# A helical minibinder against a Weissella peptidoglycan hydrolase

The target was the secreted antigen GbpB/SagA/PcsB, a putative peptidoglycan hydrolase from Weissella.

Target sequence: MATEAVAPVATEEVAPVAETVAPVEETAVQEVPAQEAPVAEVAPSYNADMSVNGANTYPAGQCTWFVKNALPWVGNYWGNAADWANSATYAGRLVDTNPTVGSVAVMAPGVGGSGGYGHVAVVVAVNGDQITIEEGNYAGLSYNSRTLSKAGMMFVH

Starting binder, 87 residues: QFTEEQKREAFAKFQKKNEAGNKKYEKIYKKNAGDGEFEAKALAKYFALMSDLFSRFFDLIENGPPSDLDAFFAAMDEMWEEFLASL

Folding the sequences together gives this model.
Amino acid sequence: MATEAVAPVATEEVAPVAETVAPVEETAVQEVPAQEAPVAEVAPSYNADMSVNGANTYPAGQCTWFVKNALPWVGNYWGNAADWANSATYAGRLVDTNPTVGSVAVMAPGVGGSGGYGHVAVVVAVNGDQITIEEGNYAGLSYNSRTLSKAGMMFVH
Amino acid sequence: QFTEEQKREAFAKFQKKNEAGNKKYEKIYKKNAGDGEFEAKALAKYFALMSDLFSRFFDLIENGPPSDLDAFFAAMDEMWEEFLASL
């Protein structure tokens, strides 16, 4: 699977992978840069047509938008993903380094393959220092799930 | 006392300055990726900076006066520069 980027590769955008693949974030590094996907992935766990009638003010298709749809208690004006730990603190949420299922994982710029805006995701499982997250706008995907280390993250409750 | 519109404008400027700093930080962080000692130290400094910036910003917004806003942003620029140079 990972090697198809080379030979008959009509599918890999310009080989993105520019560093990229999603599944092994915590072991070595296989990131796929955020890139739109022509065929939207179906994400049954989340309402993809959730235009949310004005409740979600984040740009559609961003990681922030994904998390707000999944977790309605997230504030609408917390800024870029990297800002969320501090914006959430000001909004009165508990923010710490302890992941729990249903919390927001906030990745500082550069953590978890994130760029200069940071990245946010929903924690759906915790096993010691490893967390499983669900996210949007990772590697060009409208939905993704991966298991990675909690290191370098803050968690909003 | 800040009006609601002044608060939104101030926050937008605060966000833009953090965006600029975050982009510089991200490049340095990724250049040193895999160096766990660097990563731990850099993140600790980054979280301390952001906590301090947010605390000072929201204290100013809640307690005023709006005339202190330019001085705050000047201090913010210096804090970002100092942080980045410490990496």
């Amino acid at each position: 699977m990972a090697t198809e980027a080379v030979a008959p590769v009509a599918t890999e955008e310009v080989a993105p992978v520019a560093e990229t693949v999603a599944p092994v974030e915590e072991t070595a590094v296989q990131e796929v840069p955020a890139q739109e996907a022509p065929v939207a992935e179906v994400a049954p766990s989340y309402n993809a047509d959730m235009s949310v009638n004005g409740a979600n003010t984040y740009p559609a298709g961003q990681c922030t938008w994904f998390v707000k749809n999944a977790l309605p208690w997230v504030g609408n004006y917390w800024g870029n993903a990297a800002d969320w730990a501090n914006s959430a603190t000001y909004a009165g949420r508990l923010v710490d380094t302890n992941p729990t299922v249903g919390s927001v994982a906030v990745m500082a710029p550069g953590v978890g393959g994130s760029g200069g805006y940071g990245h946010v995701a929903v924690v759906v499982a915790v096993n010691g220092d490893q967390i499983t997250i669900e996210e949007g706008n990772y590697a060009g995907l409208s939905y993704n799930s991966r298991t990675l280390s909690k290191a370098g993250m803050m968690f909003v409750h | 006392q800040f009006t609601e519109e002044q608060k939104r404008e101030a926050f937008a400027k605060f966000q833009k300055k953090n965006e600029a700093g975050n982009k510089k930080y991200e490049k340095i962080y990724k250049k040193n990726a895999g160096d766990g000692e660097f990563e731990a130290k850099a993140l600790a400094k980054y979280f301390a900076l952001m906590s301090d910036l947010f605390s000072r910003f929201f204290d100013l917004i809640e307690n005023g006066p709006p005339s202190d806003l330019d001085a705050f942003f000047a201090a913010m620029d210096e804090m970002w520069e100092e942080f980045l140079a410490s990496l």

The site combined a glycine-rich target loop, running from A108 to Y117, with a loop around N80, a helix carrying D83, N86 and Y90, and the strand residue M154. Binder helix 1 lay along the loops, while helix 2 reached from the glycine-rich loop to the target helix. Structures and outcomes alike were computed, not measured in an assay.

A script chose the mutations, and each round was built on the best design so far, called the working design. Mutations always refer to the binder.

## Helix 2 and the target helix

Round 1, E19D + F54S: predicted binding deteriorated sharply versus the starting design. Binder E19 had hydrogen-bonded to target N80 and rested against Y117, while binder F54 lay on target D83 and N86. The variant could not be placed reliably. Aspartate shortens the reach of the acid and serine removes a broad ring, so either could have been responsible.

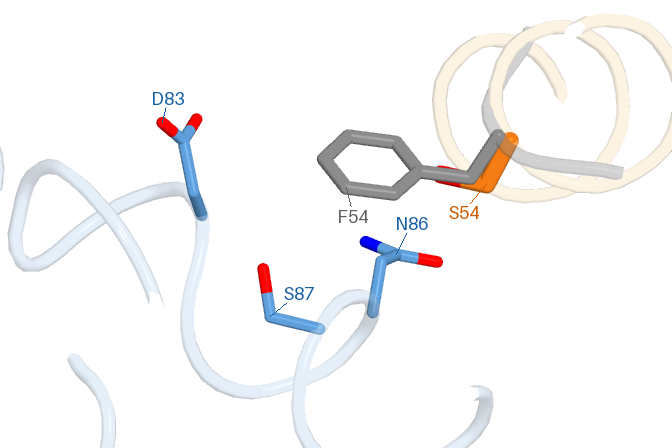
F54S overlaid on the earlier pose near target D83, N86 and S87, with the old side chain gray, the new one orange and target residues blue. Throughout, dashed lines are the polar contacts of just the one model drawn; the text follows the consensus of the predictions, so the two can differ.

In round 2, benchmarked against the working design, the E62D variant ranked far lower for predicted binding. The binder shifted on the target, but neither acid held a steady contact from this helix 2 position, so the contacts did not explain the loss.

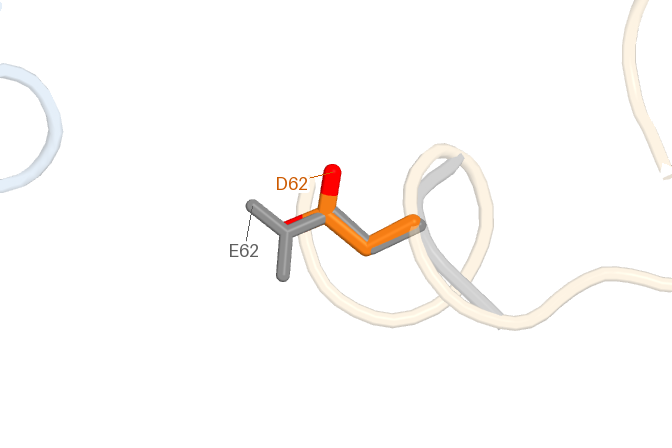
E62D, with the old binder overlaid on the new pose and no target residue close enough to draw.

In round 3, the Y29M + F54L + F58L form was predicted to grip the target far less tightly. Binder Y29 had covered target G110 and V111, F54 had covered D83 and N86, and F58 had met Y90. No dependable pose remained. The replacements were all hydrophobic, which suggested that at least one position needed the size or flatness of a ring.

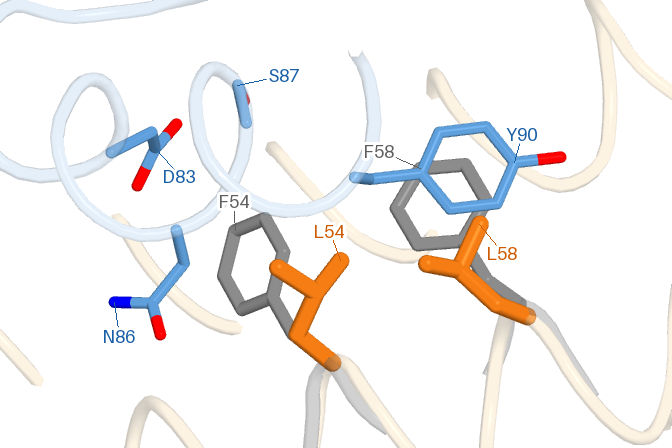
F54L and F58L overlaid on the earlier pose near target D83, N86, S87 and Y90.

## The binder's N-terminus

What T3S produced in round 4 was tighter predicted binding. This residue, in the loop before helix 1, had no steady target contact as threonine or serine. The pose moved when the methyl group was removed, but no direct contact accounted for the gain. T3S entered the working design.

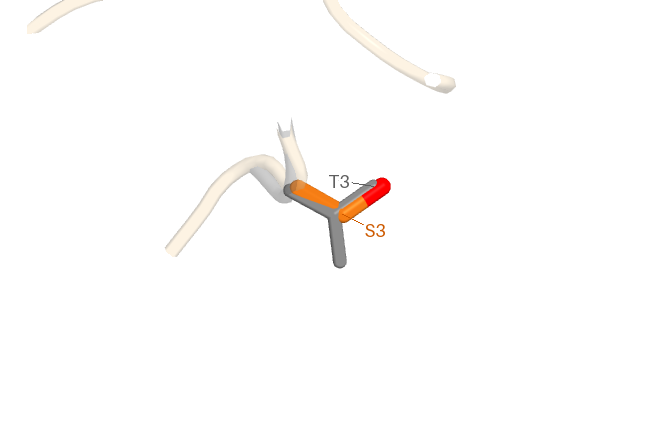
T3S, with the old binder overlaid on the new pose and no target residue within drawing range.

## The glycine-rich loop and the face of helix 2

I'd call round 5, E26Q + F47M, a heavy loser for predicted binding. Binder E26 had lain against target P109, G115 and G116, and binder F47 against A108 and M154. The variant had no trustworthy placement. It gave up a charge and a rigid ring together, and this round could not separate their costs.

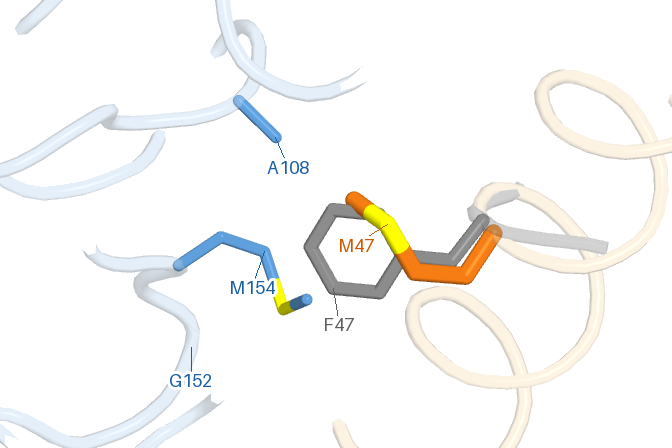
F47M overlaid on the earlier pose near target A108, G152 and M154.

Round 6, S51L + F54Y: modelled binding fell far below that of the working design. Binder S51 had only grazed target N86, beside the spot where F54 covered D83 and N86. The pose became uncertain. Both replacements added bulk on neighboring helical turns, so crowding was a plausible cause.

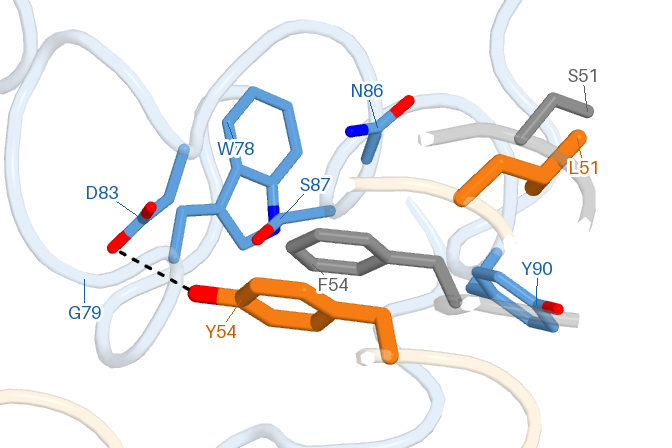
F54Y and S51L near target W78, G79, D83, N86, S87 and Y90.

Round 7 tried E62D again, now alongside S3, and the variant ranked far below the working design for predicted binding. Binder E62 still had no steady target contact, yet shortening it left no reliable pose. The penalty had appeared in both backgrounds without an evident cause.

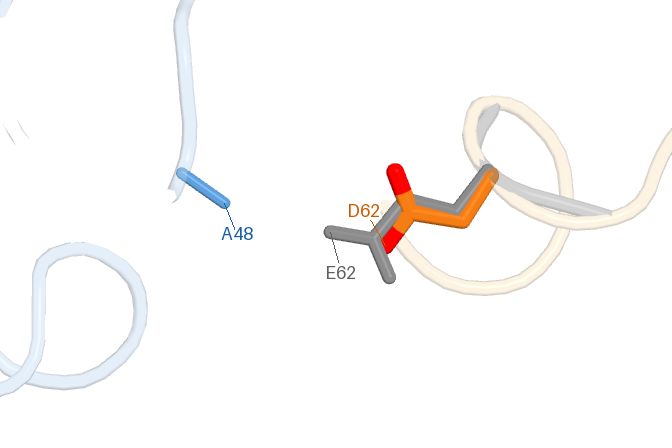
E62D overlaid on the earlier pose near target A48.

In round 8, the Y25F + F47Y + S51K form was predicted to grip the target more tightly. The pose adjusted, and binder F25 settled onto target P109, which Y25 had only brushed. Binder Y47 kept the packing on target A108 and M154 and added a hydrogen bond to the backbone of G152. Binder K51, like the serine, scarcely reached target N86.

The ring changes made chemical sense: proline offers a nonpolar face to phenylalanine, and exposed backbone offers a partner to a tyrosine hydroxyl. No mutation was isolated, however, and all three were carried forward.

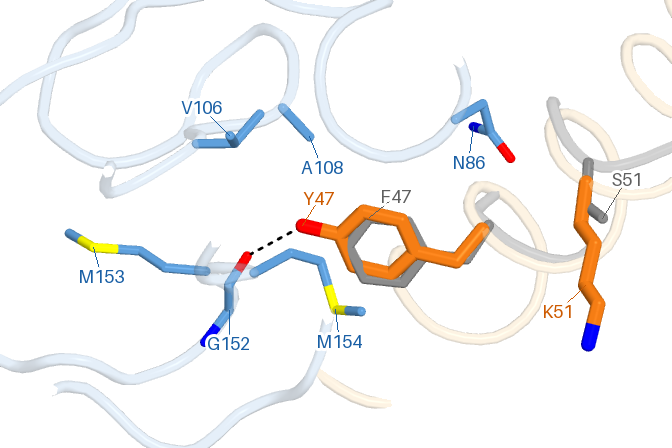
F47Y and S51K near target N86, V106, A108, G152, M153 and M154.

What K7G + F25Y + F54M produced in round 9 was much weaker predicted binding. Binder K7 had lightly touched target Y46 and A48, and glycine held no steady contact. In the shifted pose, binder Y25 still lay on target P109, while M54 kept N86 but lost D83. Methionine may have covered the target helix less well than a ring, and glycine may also have loosened helix 1.

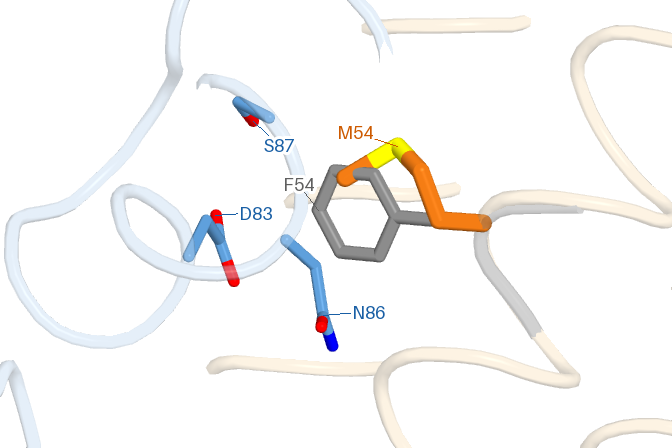
F54M near target D83, N86 and S87, with the old binder overlaid on the new pose.

## Polar contacts along helix 1

I'd call round 10, E19Q + S55P, a loser for predicted binding. Binder Q19 kept the hydrogen bond to target N80 and the packing on Y117, and added a bond to the G116 backbone. Binder P55 lost serine's faint contact with target Y90. Elsewhere, binder N18 gained a bond to target D83, but K23 lost its bond to Y117 and E26 its bond to G116. The rearranged bonds may have been a poor trade, or proline may have strained helix 2.

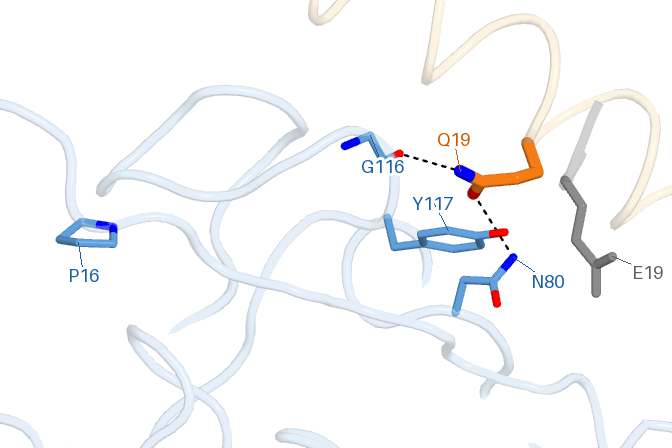
E19Q near target P16, N80, G116 and Y117.

Round 11, E26Q alone: computed binding deteriorated severely. Glutamine still lay on target P109, G115 and G116, but its hydrogen bond went to the backbone of S114 instead of G116. The pose shifted, and binder K30 lost both its own bond to S114 and its packing on G110.

Since the two side chains are nearly the same size, the acid itself seemed to matter. A carboxylate can accept bonds from backbone NH groups and might also steady K30, one turn away. This mutation could have been enough to explain round 5.

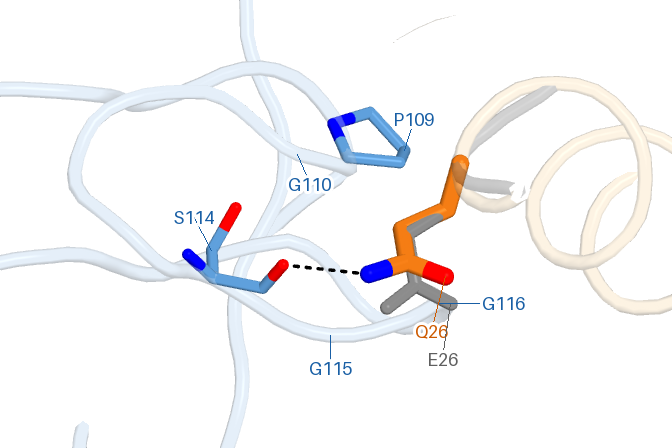
E26Q near target P109, G110, S114, G115 and G116, with the old binder overlaid on the new pose.

In round 12, set against the working design, N22Q + F54D ranked far lower for predicted binding. Binder N22 had rested on target P109, and F54 on D83 and N86. No convincing pose emerged. An aspartate facing target D83 would probably be repelled, and the longer glutamine may have fitted poorly by the proline.

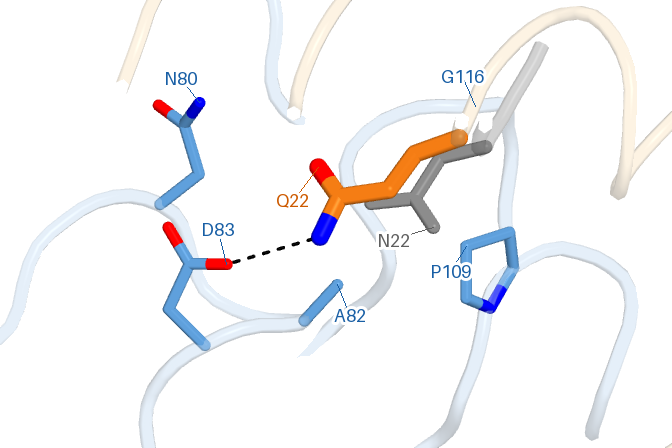
N22Q near target N80, A82, D83, P109 and G116.

In round 13, the Y29K + K30S + F54Y form was expected to hold the target far more loosely. Binder Y29 and K30 had both met target G110, with Y29 also covering V111 and K30 bonding to the S114 backbone. The variant's position was unresolved. Losing the ring and the lysine's reach could have released this loop, while the added hydroxyl at 54, facing target D83 and N86, remained another suspect.

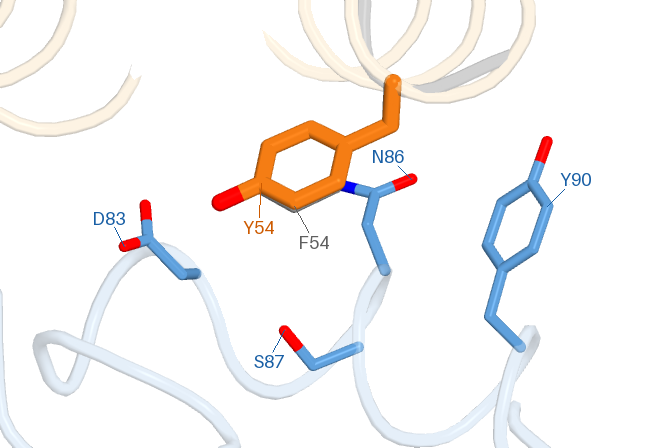
F54Y overlaid on the earlier pose near target D83, N86, S87 and Y90.

What R8P + N22H + K30Y produced in round 14 was a steep drop in predicted binding. Binder R8 had leaned on target Y46, N22 on P109, and K30 on G110 and S114. The complex could no longer be modelled with confidence. Proline probably disturbed helix 1, and the new rings may have suited the loop less well than the flexible polar residues they replaced.

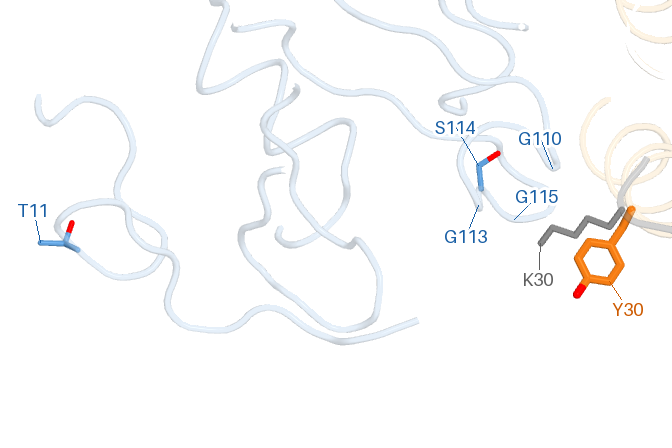
K30Y near target T11, G110, G113, S114 and G115.

I'd call round 15, K16E + E26S + Y46F, a loser by a wide margin for predicted binding. Binder position 16 had no steady contact either way, and binder F46 kept the tyrosine's packing on target A108 and P109. In the shifted pose, binder S26 reached only target P109, losing G115, G116 and the backbone hydrogen bond. With round 11, this made the missing glutamate the likeliest cause.

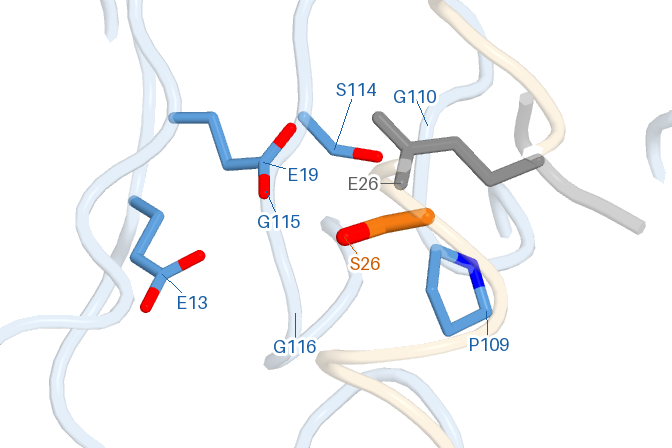
E26S near target E13, E19, P109, G110, S114, G115 and G116.

## Around target G79, D83 and P109

Round 16, Q15V + M50Q: predicted binding improved over the working design. Binder Q15 had skimmed target G79, N80 and D83, whereas V15 packed against G79. Binder position 50 stayed in marginal contact with target D83 and N86. As the pose moved, binder N18 gained a hydrogen bond to target D83 and K23 came to rest on G116.

Compact valine may have allowed a closer approach to the glycine, though neither mutation was tested alone. Binder E26 lost its bond to target G116, so that particular bond was evidently dispensable. Both mutations were kept.

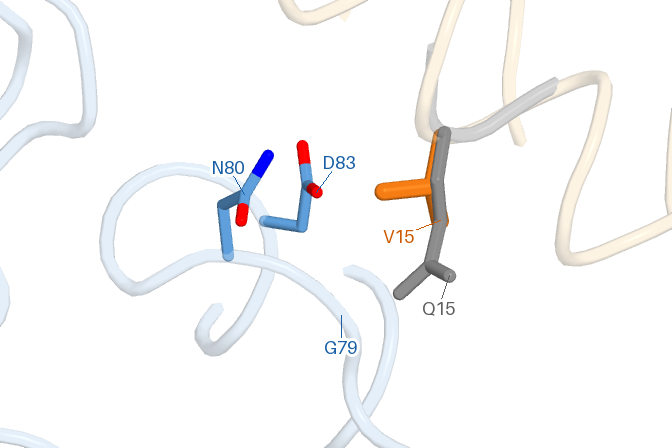
Q15V near target G79, N80 and D83, with the old binder overlaid on the new pose.

In round 17, benchmarked against the working design, E4D + Y46K ranked far lower for predicted binding. Binder E4 had made no steady contact, while binder Y46 had covered target A108 and P109. The variant lacked a credible pose. Putting a charge on that nonpolar patch was the more obvious liability, although distant mutations had mattered before.

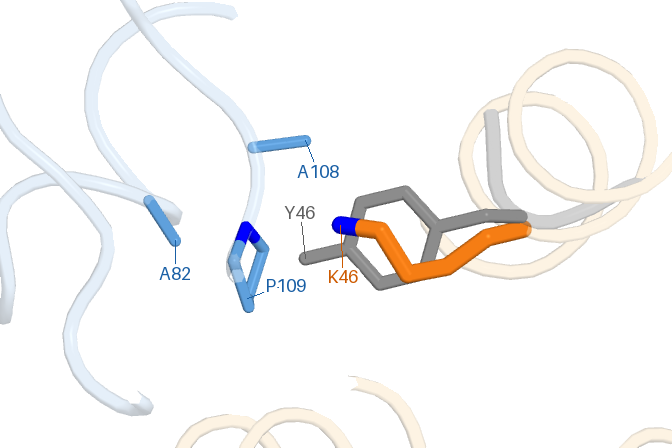
Y46K overlaid on the earlier pose near target A82, A108 and P109.

## What this target wants from a binder

The best design came from round 16 and carried T3S + Q15V + Y25F + F47Y + M50Q + S51K. Its predicted binding was far better than the start's, and its interface was modelled with confidence.

Final sequence: QFSEEQKREAFAKFVKKNEAGNKKFEKIYKKNAGDGEFEAKALAKYYALQKDLFSRFFDLIENGPPSDLDAFFAAMDEMWEEFLASL

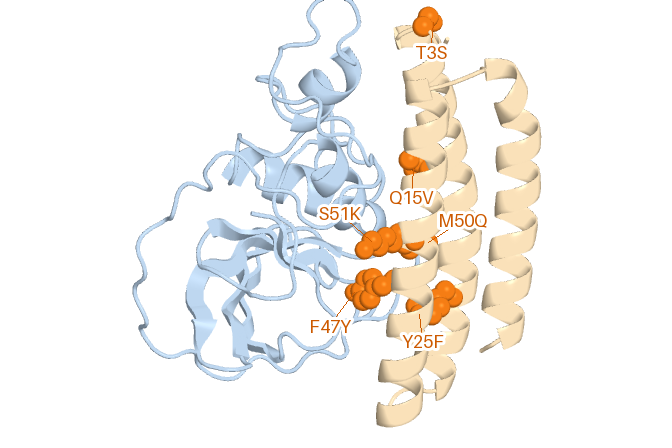
The final complex, with the target pale blue, the binder pale orange and side chains that differ from the start as orange spheres.

The predictions favored aromatic cover over the target's A108 to V111 stretch, supplied by binder F25, Y29 and Y46 with help from L43. Binder Y47 extended that cover to target M154 and bonded to the G152 backbone. Binder F54 lay on target D83 and N86, and F58 on target M50 and Y90. Every variant that replaced F54 fared far worse, although each carried other mutations too. Near target G79, the favored design used binder F11 and the compact V15.

Along helix 1, the predictions favored polar side chains of the right reach: binder N18 for target D83, E19 for N80, N22 against P109, K23 for Y117 and K30 for the S114 backbone. Single mutations most firmly supported glutamate at binder positions 26 and 62. In the final model E62 packed on and hydrogen-bonded to target Y46, a possible clue to why the shorter aspartate had fared poorly.

The changes to avoid, by these predictions, were neutralizing E26 and shortening E62. Less certainly, they also included trading interface rings for smaller or charged residues, and putting proline or glycine into the helices.